# Editing a nanobody against ribosomal protein bS16

The target is bS16, a protein of the small subunit of the bacterial ribosome. Its site spans strand residues Arg8, Tyr17 and Tyr39, loops at Gly10 to Pro15 and Pro41 to Glu44, and a helical patch of Thr68, Ser71, Leu72 and Lys75.

Target sequence: MVKIRLKRMGAKKRPFYRVVVADSRSPRDGRFIEEIGTYDPLAEPAAIQINTERALHWLETGAQPSDTARSLLRKAGVMREFHERRAGRNSQ

Starting nanobody: QVQLQESGGGLVQPGGSLRLSCAASGDISKIWLLGWYRQSPGKQRELVATIYDDGDTYHVYSVKGRFTISRENAKNAWYLQMNSLKPEDTGVYYCHAVTFDIDESWGQGTQVTVSS

Folding the sequences together gives this model.
Amino acid sequence: MVKIRLKRMGAKKRPFYRVVVADSRSPRDGRFIEEIGTYDPLAEPAAIQINTERALHWLETGAQPSDTARSLLRKAGVMREFHERRAGRNSQ
Amino acid sequence: QVQLQESGGGLVQPGGSLRLSCAASGDISKIWLLGWYRQSPGKQRELVATIYDDGDTYHVYSVKGRFTISRENAKNAWYLQMNSLKPEDTGVYYCHAVTFDIDESWGQGTQVTVSS
């Protein structure tokens, strides 16, 4: 099972996160398949950068975002686009 | 939704200490990150310290060793212990929370003045 989750940059460092695609059996801070974005919660404004096409690809193949990753994808517009694409396909 | 209220600011002499408090209400179980920021007049607000939900902390270099962020779960409160205060620490201090669903909340700020 493939998941979309956040990977924290080292303990004791300024909070900064990578949004990654990983096998569910991989350790949270271990190897991942692809980095699809970043999140800097301490920037003003907070910086959310998502590669939309890569995120959509993984979602369409059944990747499961964690709750926090889903919220980032939603704020970036990815979840809306994903649902619209599924609704369009189902109407064919 | 999280609401934040800062307290504990005031006027102190250089070398003095203050303890700032941030009281949280609302969906406080959702708080993932909590940070203290400060803003001097005419400058951009800057990060001072952050505490993660697992208790790990981060302090910017200019305050490391002098300031300590901490959490008291029983009171739903966070603190910034400020020791060895300097005039350059003067500013409005803000509490900032980020939730697991990526909502942000700011307090209204508390004034800290370090002057002879």

All structures and outcomes here are computed, not measured. Residues are numbered sequentially along each chain, without an antibody numbering scheme. Every edit is to the binder, and each variant is built on and compared with the best design so far.

1. What happens when Asp54 in CDR2 becomes Tyr? The edit is expected to hurt. Asp54 forms a salt bridge with the target's Arg8, and with Tyr the binder can no longer be placed confidently. Lost charge or added bulk could be responsible.

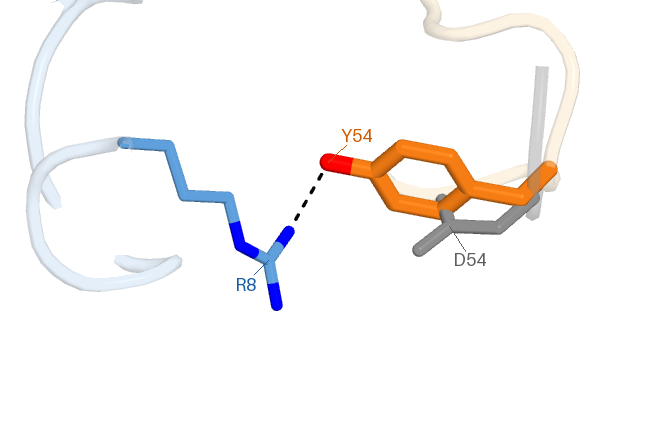
Asp54 to Tyr near Arg8, with the old side chain in gray, the new one in orange and target residues in blue. Each close-up shows one of several predicted models, with close polar atoms joined by dashes; some don't hold up in repeat predictions, and the text doesn't count them.

2. How does Ile102 to His fare in CDR3? It is predicted to be strongly deleterious. Ile102 nestles among the target's Tyr39, Thr68, Ser71, Leu72 and Lys75, whereas the His variant has no reliable pose. A flat, polar ring probably suits this partly hydrophobic patch poorly.

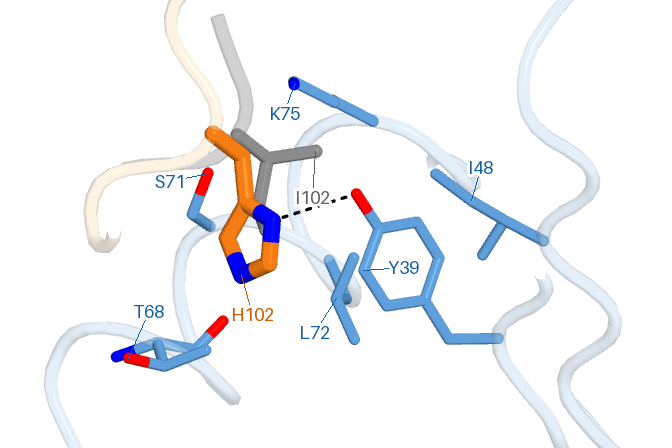
Ile102 to His, with target Tyr39, Thr68, Ser71, Leu72 and Lys75.

3. What does Trp32 to Met do in CDR1? This edit is expected to help greatly, and it is carried forward. Trp touches the target's Leu6, Tyr17, Tyr39 and Thr68, while Met keeps only Tyr17. However, binder Leu33 now reaches target Pro15, and binder Val98 meets target Pro41. The slimmer, flexible side chain may let its neighbors settle closer.

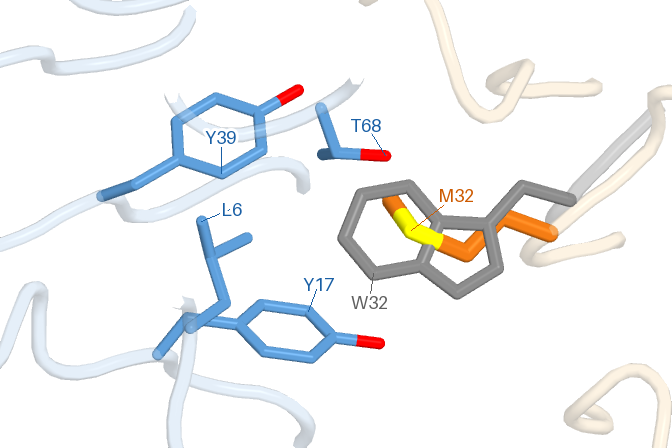
Trp32 to Met, with target Leu6, Tyr17, Tyr39 and Thr68.

4. And Tyr52 to Glu, in CDR2? The change is predicted to be beneficial and joins the best design so far. Tyr lies against the target's Arg8 and Pro15; Glu keeps Pro15 and hydrogen-bonds to Tyr17. Binder Asp56 trades its salt bridge with Arg8 for contact with target Ala11 and a hydrogen bond to the Lys12 backbone, while binder Leu33 gains target Leu42. The benefit may come from this wider rearrangement.

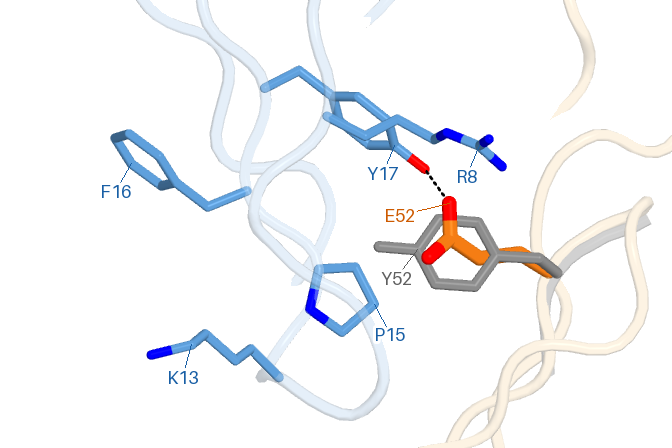
Tyr52 to Glu, with target Arg8, Pro15 and Tyr17.

5. What follows from Val98 to Tyr in CDR3? It is expected to hurt badly. Val only grazes the target's Tyr39 and Pro41, and with Tyr the model finds no convincing arrangement. There may be too little room for a ring.

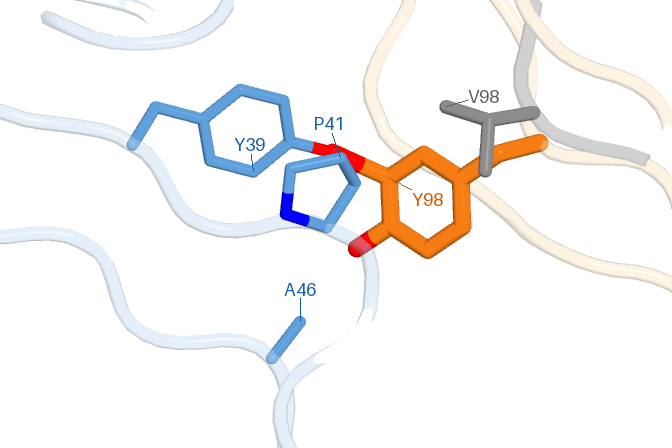
Val98 to Tyr, with target Tyr39, Pro41 and Ala46.

6. How about Glu104 to Leu, also in CDR3? The prediction is strongly deleterious. Glu just brushes the target's Ala46, and Leu makes no consistent contact. So small a change in contacts does not explain the result.

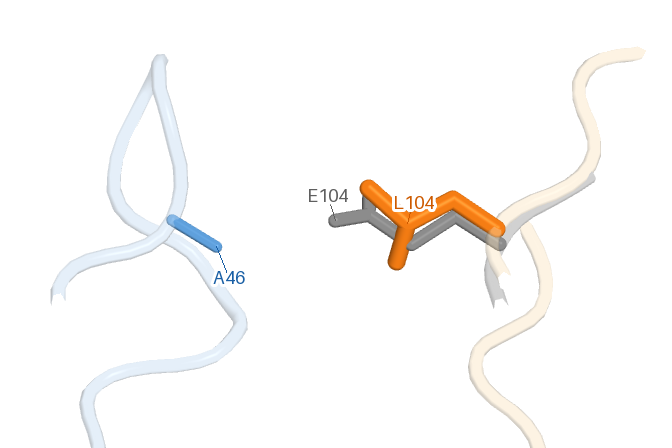
Glu104 to Leu, near target Ala46.

7. What if Glu52 becomes Gly? This is predicted to be neutral, so Glu stays. The contact with target Pro15 and the hydrogen bond to Tyr17 disappear, leaving a faint touch on Arg8. Binder Asp56 regains its salt bridge to Arg8, which may compensate. The Tyr17 bond appears dispensable.

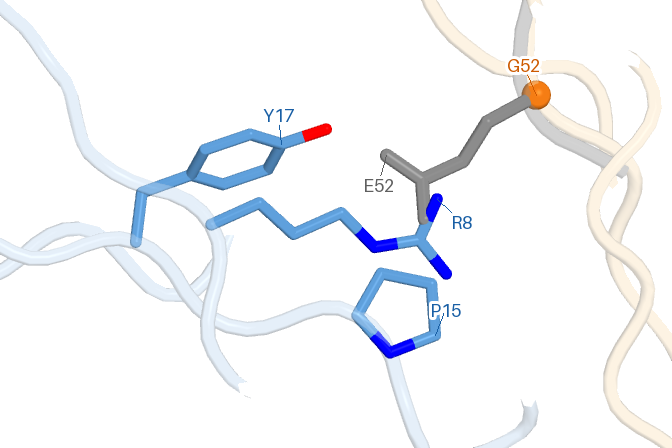
Glu52 to Gly, with target Arg8, Pro15 and Tyr17.

8. What comes of pairing Leu33 to Ile in CDR1 with Thr57 to Lys in CDR2? Together they are expected to help, and both are kept. Ile retains the target's Pro15 and Pro41 and exchanges Leu42 for Tyr17. Lys, like Thr, only skims target Lys12. Binder Asp56 now forms a salt bridge with Arg8, while binder Asp54 loses its own. Neither edit is tested alone, so neither can take the credit.

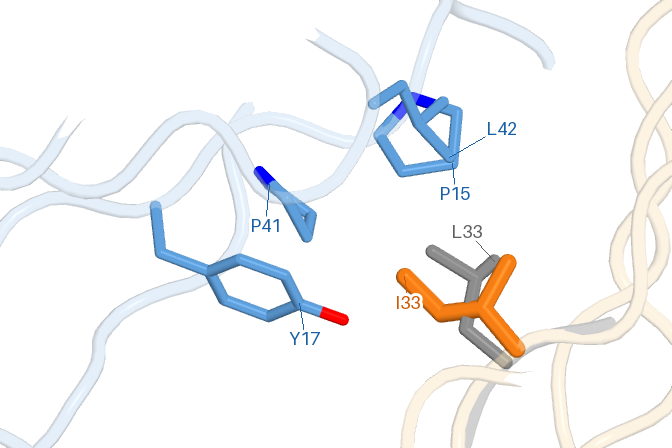
Leu33 to Ile, with target Pro15, Tyr17, Pro41 and Leu42.

9. How does Glu52 to Tyr play out in this setting? It is predicted to be deleterious. By now Glu has a salt bridge to the target's Arg8 as well as its hydrogen bond to Tyr17. Tyr still lies against Arg8 and Pro15 but makes neither polar interaction, although binder Asp54 bridges to Arg8 again. Since Gly was tolerated earlier, the lost bonds are unlikely to be the whole explanation.

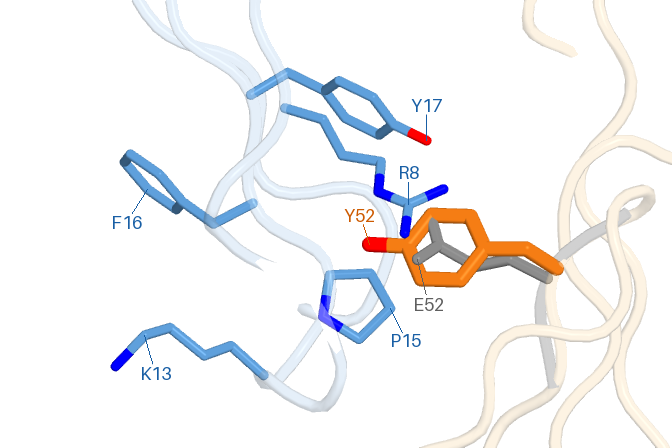
Glu52 to Tyr, with target Arg8, Pro15 and Tyr17.

10. What is the effect of Asp56 to Asn in CDR2? Little change is expected, and Asp stays. Asn keeps the hydrogen bond to the target's Lys12 backbone but gives up the Arg8 salt bridge and the Ala11 contact. Binder Thr50 and Glu52 also lose some packing. The charge seems optional, perhaps because Glu52 still pairs with Arg8.

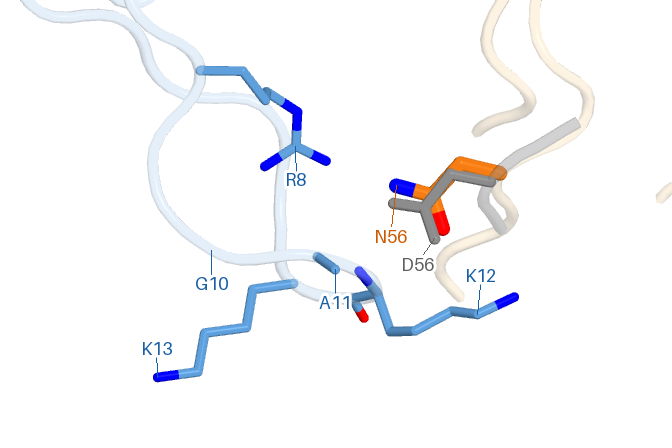
Asp56 to Asn, with target Arg8, Ala11 and Lys12.

11. What about Lys57 to Trp together with Tyr58 to Gln, both in CDR2? The pair is expected to hurt severely. Tyr58 rests along the target's Lys13, Arg14 and Pro15, but neither new residue holds a lasting contact. Binder Thr50 also leaves Pro15, and Glu52 loses its Arg8 packing and Tyr17 hydrogen bond. Removing the aromatic ring is a plausible cause, though Trp57 could contribute.

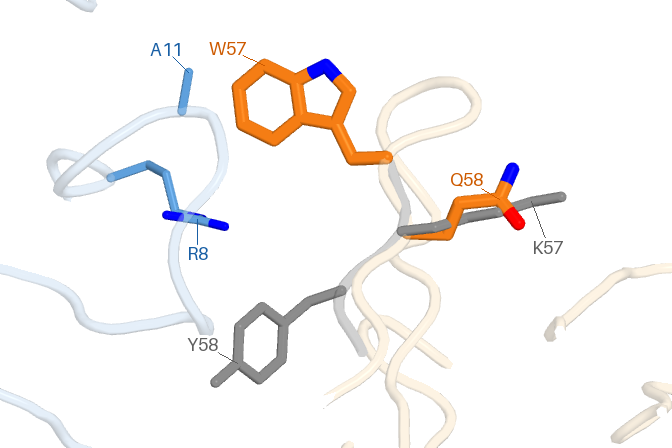
Lys57 to Trp and Tyr58 to Gln near target Arg8 and Ala11, with the old binder overlaid on the new pose.

12. Where does Ile102 to Met lead? The edit is predicted to be deleterious. Met keeps the target's Tyr39 and Leu72 and makes a backbone hydrogen bond to Lys75, but no longer packs against Thr68, Ser71 or Lys75. Binder Phe100 also loses its backbone hydrogen bond to Thr68. Hydrophobicity alone seems insufficient, and shape probably matters.

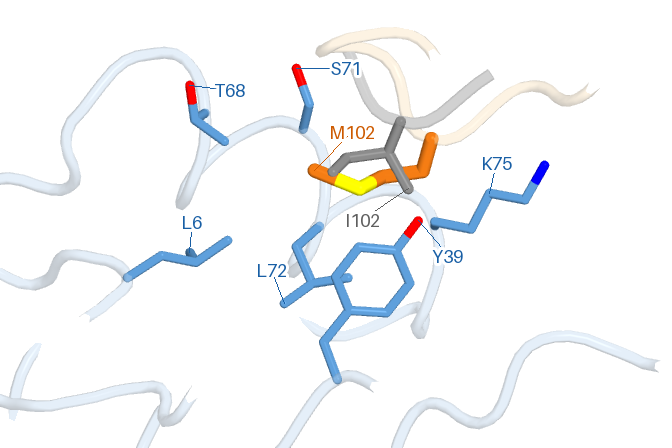
Ile102 to Met, with target Tyr39, Thr68, Ser71, Leu72 and Lys75.

13. How do Met32 to Arg and Glu52 to Tyr do together? They are predicted to be highly deleterious. Arg keeps the target's Tyr17 and adds a hydrogen bond to Thr68, while Tyr52 repeats the contact changes of variant 9. Tyr52 alone costs less, which suggests that Arg adds to the penalty, possibly by bringing positive charge to an already basic site.

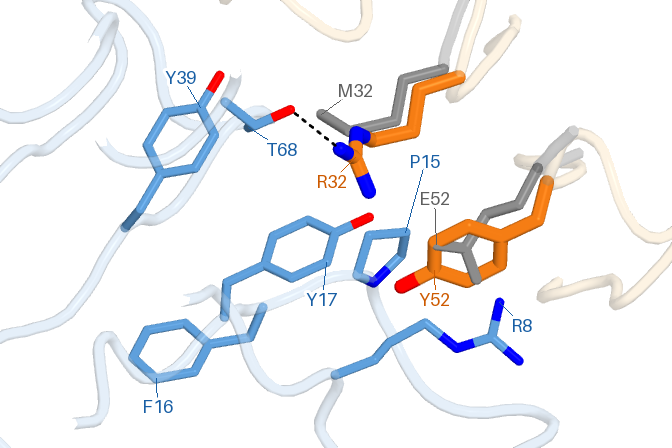
Met32 to Arg and Glu52 to Tyr, with target Arg8, Pro15, Tyr17 and Thr68.

14. What does Ile102 to Val bring? It is predicted to be neutral, and Ile remains. Val loses the target's Thr68 but holds Tyr39, Ser71, Leu72 and Lys75, adding a backbone hydrogen bond to Lys75. Set beside His and Met, this suggests a preference for compact, beta-branched hydrophobic side chains.

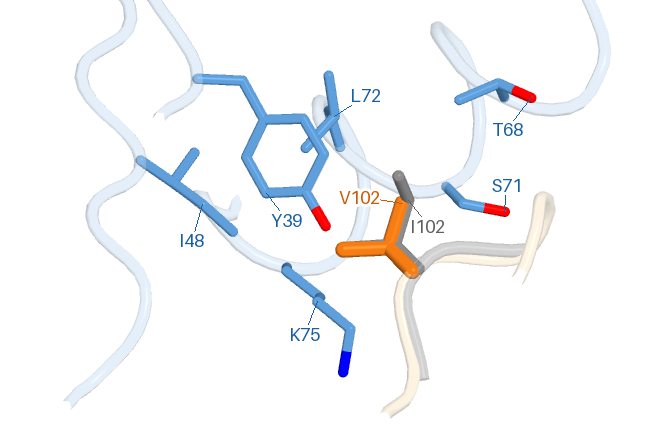
Ile102 to Val, with target Tyr39, Thr68, Ser71, Leu72 and Lys75.

15. And if Glu52 becomes Phe? No real difference is expected, so Glu is retained. Phe lies against the target's Arg8, Pro15 and Tyr17 without Glu's polar bonds. Binder Asp54 bridges to Arg8 and binder Arg45 packs against target Glu44, while contacts with Pro15 and Ala11 elsewhere are lost. A ring can evidently fit, so Tyr's trouble may lie in its hydroxyl.

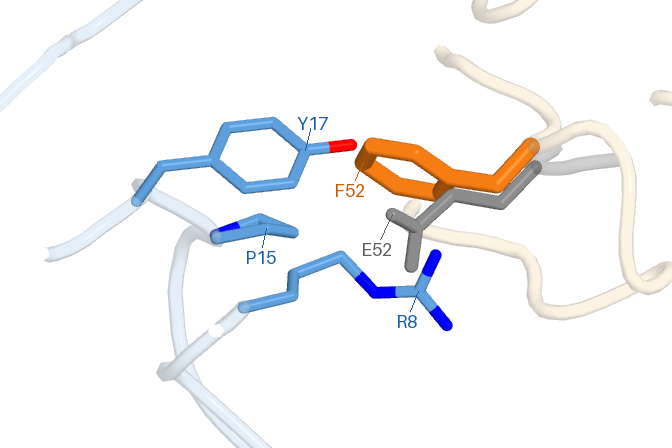
Glu52 to Phe, with target Arg8, Pro15 and Tyr17.

16. What results from Val98 to Met combined with Phe100 to Tyr in CDR3? This combination is expected to hurt a great deal. Met98 still touches the target's Pro41, and Tyr100 keeps the backbone hydrogen bond to Thr68. Yet binder Thr50 loses Pro15 and Ile102 loses Thr68. The larger side chains may shift the binder, but their effects cannot be separated.

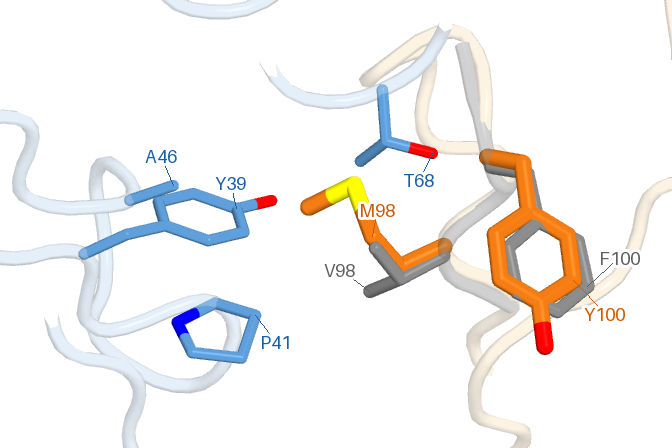
Val98 to Met and Phe100 to Tyr, with target Tyr39, Pro41 and Thr68.

The best design overall is variant 8, carrying Trp32 to Met, Leu33 to Ile, Tyr52 to Glu and Thr57 to Lys. It is predicted to be far better than the start, with a confidently modelled interface.

Final nanobody: QVQLQESGGGLVQPGGSLRLSCAASGDISKIMILGWYRQSPGKQRELVATIEDDGDKYHVYSVKGRFTISRENAKNAWYLQMNSLKPEDTGVYYCHAVTFDIDESWGQGTQVTVSS

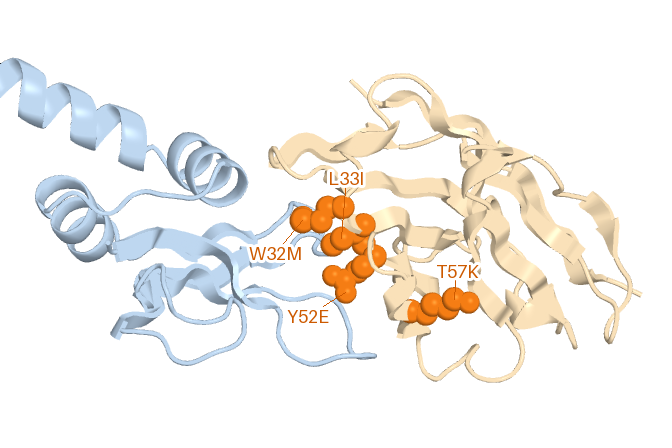
The final complex, with the target pale blue, the binder pale orange and side chains that differ from the start as orange spheres.

So what does bS16 want from a binder? The predictions favor modest hydrophobic side chains around the target's Pro15, Tyr17 and Pro41: binder Met32, Val98 and, with less certain credit, Ile33. At the helical patch they favor Ile or Val at binder position 102, beside Phe100 and its backbone bond to target Thr68.

In CDR2, the favored design has Tyr58 along the target's Lys13 to Pro15, Asp or Asn at 56 bonding to the Lys12 backbone, and Glu52 facing Arg8 and Tyr17, though Gly and Phe do about as well there. The framework contributes too, with binder Tyr37 bonding to the target's Leu42 backbone and binder Arg45 pairing with target Glu44.

The predictions argue against Trp and probably Arg at binder position 32, Tyr at 52, 54 or 98, His or Met at 102, and Leu at 104. Trp57 with Gln58 and Met98 with Tyr100 are disfavored as pairs.